Designing a nanobody against yeast arsenical-resistance protein 2

The target is arsenical-resistance protein 2 from Saccharomyces cerevisiae: MVSFITSRQLKGLIENQRKDFQVVDLRREDFARDHITNAWHVPVTAQITEKQLNQLIKGLSDTFSSSQFVKVIFHCTGSKNRGPKVAAKFETYLQEEDITSKFESCILVGGFYAWETHCRESNLKLIVSG

The starting nanobody, numbered sequentially along its chain: QWQLVESGGGLVQAGGSLRLSCTASGRSFSDDVMGWYRQTAGNEREWVAFITEYGVTEYADSVKGRFTISRDNAKNTVYLQMNSLKPEDTAVYYCARLDNDPRRPLAKIYWGQGTPVTVSS

Predicted complex (target, then binder):
Amino acid sequence: MVSFITSRQLKGLIENQRKDFQVVDLRREDFARDHITNAWHVPVTAQITEKQLNQLIKGLSDTFSSSQFVKVIFHCTGSKNRGPKVAAKFETYLQEEDITSKFESCILVGGFYAWETHCRESNLKLIVSG
Amino acid sequence: QWQLVESGGGLVQAGGSLRLSCTASGRSFSDDVMGWYRQTAGNEREWVAFITEYGVTEYADSVKGRFTISRDNAKNTVYLQMNSLKPEDTAVYYCARLDNDPRRPLAKIYWGQGTPVTVSS
Repeated sequence: MVSFITSRQLKGLIENQRKDFQVVDLRREDFARDHITNAWHVPVTAQITEKQLNQLIKGLSDTFSSSQFVKVIFHCTGSKNRGPKVAAKFETYLQEEDITSKFESCILVGGFYAWETHCRESNLKLIVSG
Repeated sequence: QWQLVESGGGLVQAGGSLRLSCTASGRSFSDDVMGWYRQTAGNEREWVAFITEYGVTEYADSVKGRFTISRDNAKNTVYLQMNSLKPEDTAVYYCARLDNDPRRPLAKIYWGQGTPVTVSS
């Protein structure tokens, strides 16, 4: 079952300088306008392709130690529901490849809109423009 | 701690409407992310809708445009207005509180007892 993280909890990971998570932003053009600090961009129209998924797994393996357990946190804006669909496919891939001990598929509740709202209400500057 | 109590389920004809309620007893949920999940027999619970402490909503594609989540923090209650119901919406509906503690790396989900909804053709 895919895990969930709230904006308040993601703030906690970032502020505590945790090294065991990676945000993956699935939006297309909107990523260039602004995005969550340190997010990776994997633009998706309807569903993540196998090529994108393989590239994501390779990137994660290259970036994080094999001894780490890493939360991979997917989001979109929230209006097209791509986050949950990609997170579910990623979870299936982890199971098929027997690497659920290395990575955990997570959804950011409410997507970028909830994150943006949280940052504004909390006077946080954890969004990168341009 | 506190309990989540759902109400408003029942039997309805396709095209009809139901309004589910979920009331928390004990502590306020005004700082929590609240949601609705549903479950059919032999399947995992599936996410339906979320509403954040700031009132930001998100919906599963299968219900978007038909269901509306809302909250009334003064009554410690979250609602799910379900319109244009289809037989595929038949499930047990669970209220969920997502632990919003920033010291935790993931949300822990606390469930209500569930309220059955049956949509007949």

Every structure and binding outcome here is a computed prediction, not a measurement.

Problem: What does V56D, in the binder's CDR2, do?

Solution: Computed binding goes down. Val56 lies against target Tyr113, Ala114 and Thr117, whereas aspartate keeps only Thr117, with a hydrogen bond. A charge probably suits this partly nonpolar helical patch poorly. The starting design remains the incumbent, the best so far.

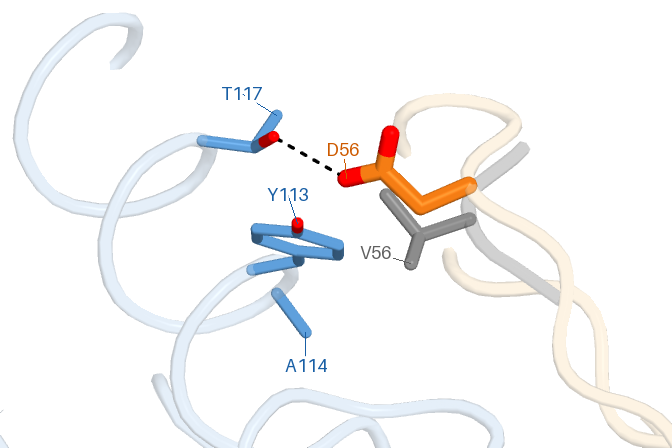
V56D, with the old side chain gray, the new one orange, and target Tyr113, Ala114 and Thr117 blue. Each close-up shows one of several predicted models, with close polar atoms joined by dashes; the text goes by what most predictions agree on, which may be fewer bonds.

Problem: How does V33L/V56I/A107R, one swap in each CDR, fare?

Solution: It ranks slightly lower. The binder docks differently, with Leu33 reaching target Phe4 and Ile5 as well as Thr6, and Ile56 finding no lasting partner. Arg107 trades alanine's backbone hydrogen bonds with target Phe4 and Gln9 for one with Lys71. No single swap can be blamed.

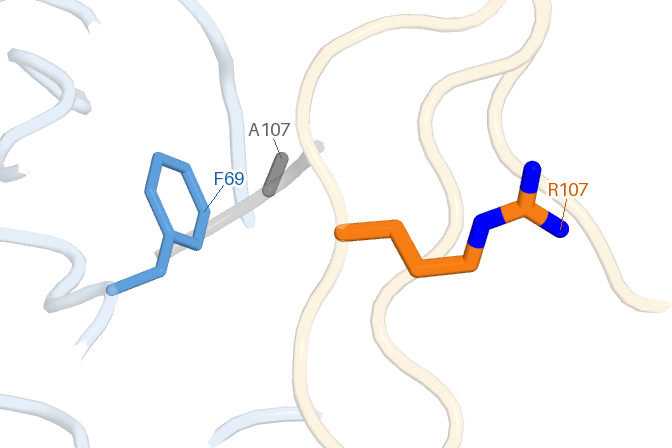
A107R near target Phe69, with the old binder superposed on the new pose.

Problem: What follows from P102Y/I109W in CDR3?

Solution: The calculation strongly disfavors it. Beforehand, binder Pro102 rests on target Arg8, and binder Ile109 grazes target Phe4. Afterward the binder cannot be placed reliably, so contacts cannot explain the drop.

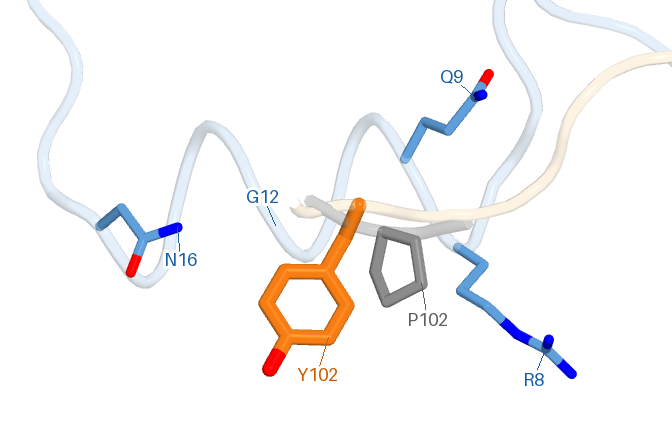
P102Y with target Arg8, Gln9, Gly12 and Asn16.

Problem: And P102Y/R104H, in the same loop?

Solution: This pair ranks higher and becomes the incumbent. Tyr102 meets target Arg8 as proline does, and His104, like arginine, only brushes target Gln9. Binder Ile109 takes over from Ala107 in packing against target Phe4. These contacts explain little, but tyrosine's tolerance here casts suspicion on Trp109 in the previous trial.

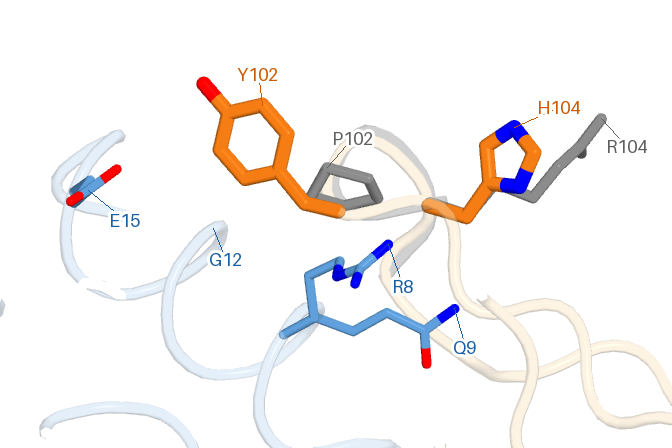
P102Y/R104H with target Arg8, Gln9, Gly12 and Glu15.

Problem: What happens with P105D/A107L, further along CDR3?

Solution: The modelled interface deteriorates sharply. In the incumbent, Pro105 leans on target Lys71, and the Ala107 backbone bonds to target Phe4 and Gln9. The variant has no dependable docking, so disruption of this stretch is only a guess.

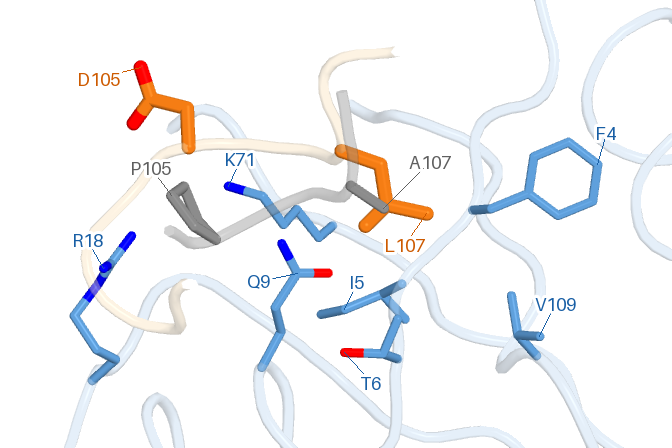
P105D/A107L with target Phe4, Gln9, Lys71 and neighbors.

Problem: How does V56N in CDR2 compare?

Solution: Computed binding is about level, and the incumbent stays. Asn56 keeps valine's contacts with target Tyr113, Ala114 and Thr117 and hydrogen-bonds to the last, while binder Asp61 loses its salt bridge to target Lys85. Since asparagine resembles aspartate in shape, charge is the likely trouble with V56D.

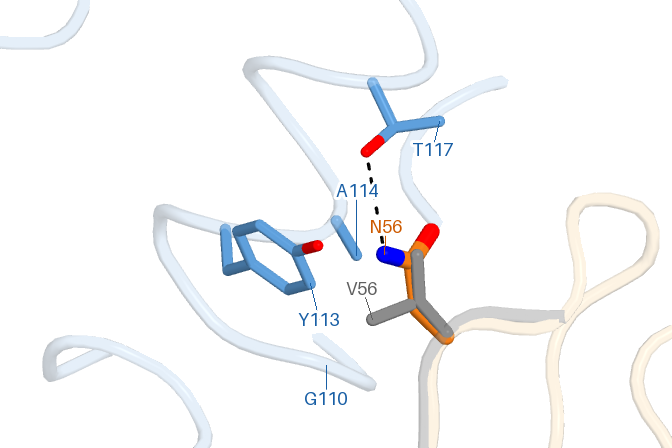
V56N with target Gly110, Tyr113, Ala114 and Thr117.

Problem: What about Y54N/V56N/Y102D, spanning CDR2 and CDR3?

Solution: It ranks far lower. Tyr54 covers target Thr117, His118 and Glu121 and hydrogen-bonds to His118, but Asn54 reaches only Glu121. Asp102 still touches target Arg8, and Asn56 sits as in the previous trial. Losing the aromatic ring is a plausible cause, though it is not tested alone.

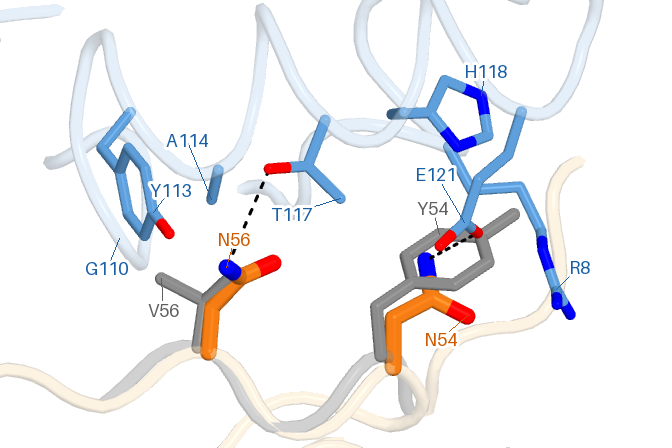
Y54N/V56N with target Tyr113, Ala114, Thr117, His118 and Glu121.

Problem: What does H104R, restoring the original CDR3 residue, do?

Solution: It is expected to hurt, so His104 stays. Either residue merely skims target Gln9, but with arginine, binder Glu53 loses its salt bridge to target Arg8. This trial isolates a benefit from histidine, perhaps because it brings less positive charge near the target helix bearing Arg8 and Lys11.

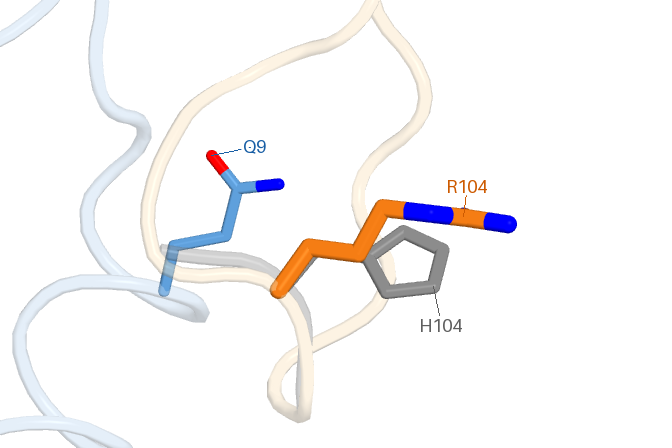
H104R with target Gln9.

Problem: How does T52V/Y59T in CDR2 turn out?

Solution: The ranking hardly moves, and neither swap is kept. Binder position 52 stays at the fringe of target Ala114. Thr59 lacks tyrosine's backbone hydrogen bond to target Asn81, but binder Asp61 gains bonds to that residue, possibly compensating.

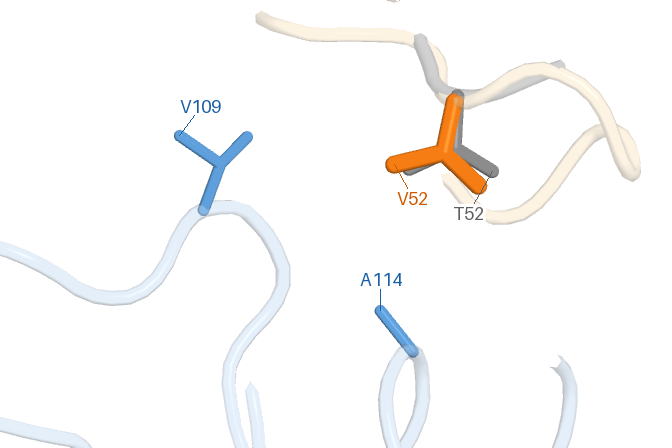
T52V with target Val109 and Ala114.

Problem: What is the effect of A107P in CDR3?

Solution: Computed binding goes down steeply. Pro107 nestles against target Phe4 and Ile5 but loses alanine's backbone bonds to Phe4 and Gln9. Binder Asp101 also lets go of target Gln9, and binder Tyr102 of target Arg8. Proline lacks an amide hydrogen and restricts the backbone, which may unsettle this version of the loop.

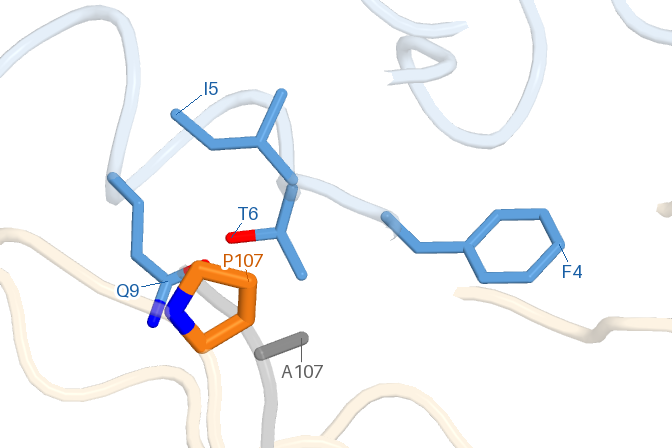
A107P with target Phe4, Ile5, Thr6 and Gln9.

Problem: Where does Y102E in CDR3 land?

Solution: The modelled interface improves, and Glu102 joins the incumbent. It retains tyrosine's contact with target Arg8 and adds a salt bridge to target Lys11. A long acidic side chain appears to complement this basic face of the helix.

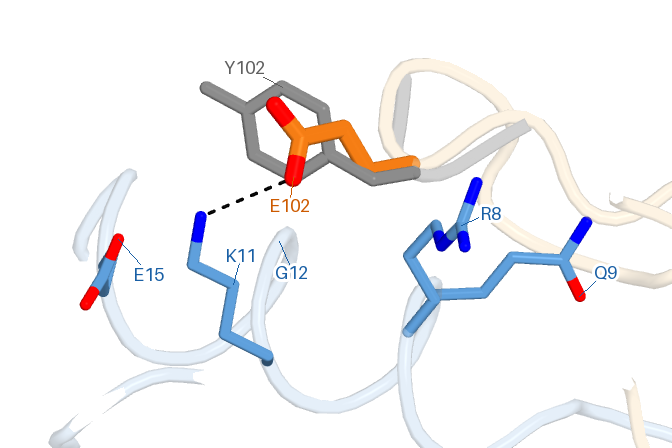
Y102E with target Arg8, Gln9, Lys11, Gly12 and Glu15.

Problem: What does E102P, restoring the starting residue there, do?

Solution: It is disfavored by the calculation, so Glu102 stays. Proline still meets target Arg8 but cannot pair with Lys11, supporting the inference that the salt bridge matters.

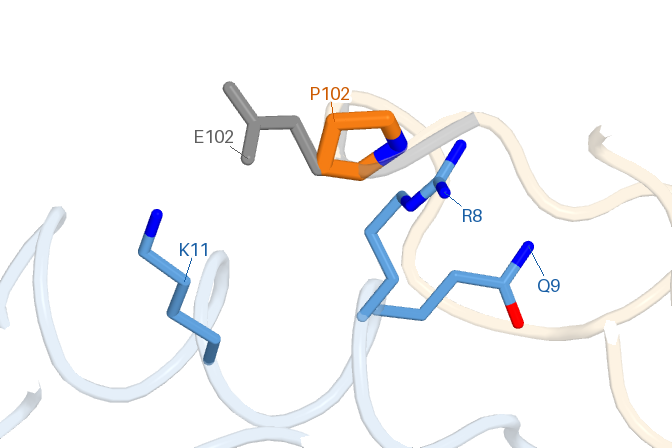
E102P with target Arg8, Gln9 and Lys11.

Problem: How does V56N/E58M in CDR2 fare?

Solution: Predicted binding is essentially unchanged, and the incumbent stands. Met58 exchanges glutamate's hydrogen bonds to target Asn81 and Gly110 for nonpolar contact with Phe4, Ile107 and Val109. Asn56 now touches only target Ala114. Gains and losses may cancel.

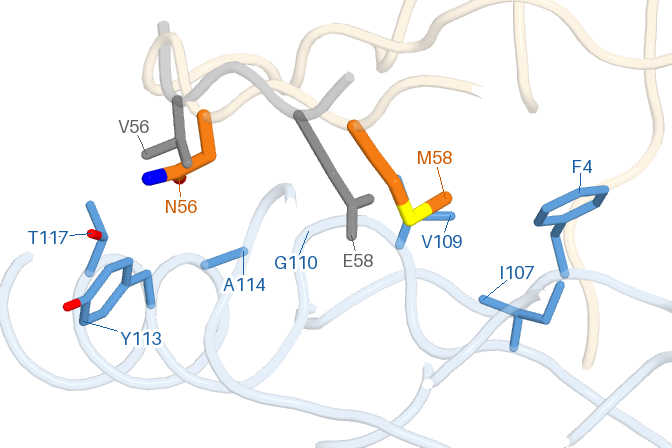
V56N/E58M with target Phe4, Ile107, Val109 and Ala114.

Problem: What comes of E58M/L106S/A107P, across CDR2 and CDR3?

Solution: Computed binding goes up, and all three swaps are kept. Met58 gives up glutamate's hydrogen bonds and lies against target Pro84, Val109 and Gly110. Ser106 replaces leucine's packing against target Ser3 and Lys71 with a hydrogen bond to Lys71, keeping the backbone bond to Gln9. Pro107 again loses alanine's backbone bonds but rests on target Phe4 and Gln9. A smaller neighbor may let the loop accommodate proline, although Glu102 is also new since A107P alone, and no swap can take sole credit.

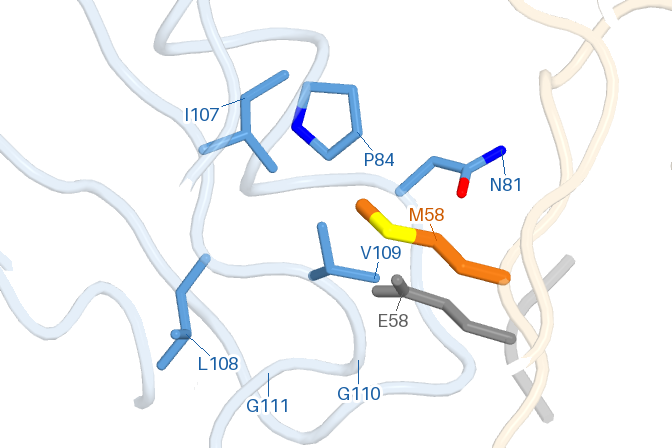
E58M with target Asn81, Pro84, Val109 and Gly110.

The best design overall carries E58M/P102E/R104H/L106S/A107P, ranks far higher than the start and has a confidently predicted interface: QWQLVESGGGLVQAGGSLRLSCTASGRSFSDDVMGWYRQTAGNEREWVAFITEYGVTMYADSVKGRFTISRDNAKNTVYLQMNSLKPEDTAVYYCARLDNDERHPSPKIYWGQGTPVTVSS

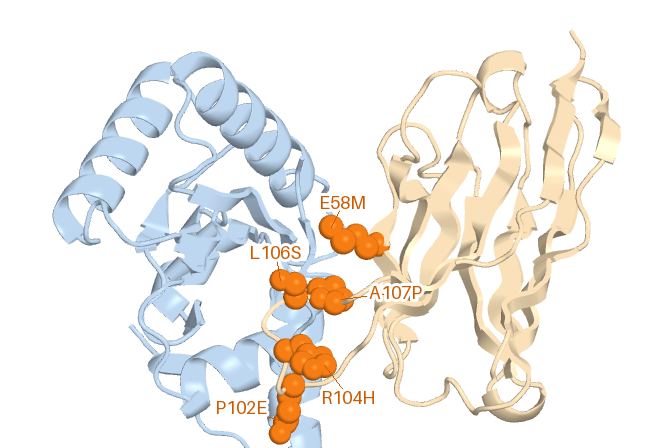
The final complex, with the target pale blue, the binder pale orange and side chains changed from the start as orange spheres.

The predictions favor a CDR3 that follows the target's N-terminal region. Binder Asn100 hydrogen-bonds to target Thr6, the loop's backbone holds target Gln9, and glutamate at binder position 102 pairs with target Lys11. Histidine is preferred to arginine at 104. Serine at 106 and proline at 107 are favored as a set with methionine at 58, which covers target Pro84 and Val109.

Elsewhere, the favored binder keeps aromatic Trp47 and Phe50 against target Phe4, acidic Glu53 beside target Arg8, Tyr54 across the target helix at His118, and a compact, uncharged residue at 56. The calculations argue against aspartate at 56 and proline at 107 on its own. Less firmly, since those swaps come only in combinations, they discourage shrinking Tyr54 or putting bulkier side chains such as leucine or arginine at binder position 107 and tryptophan at 109.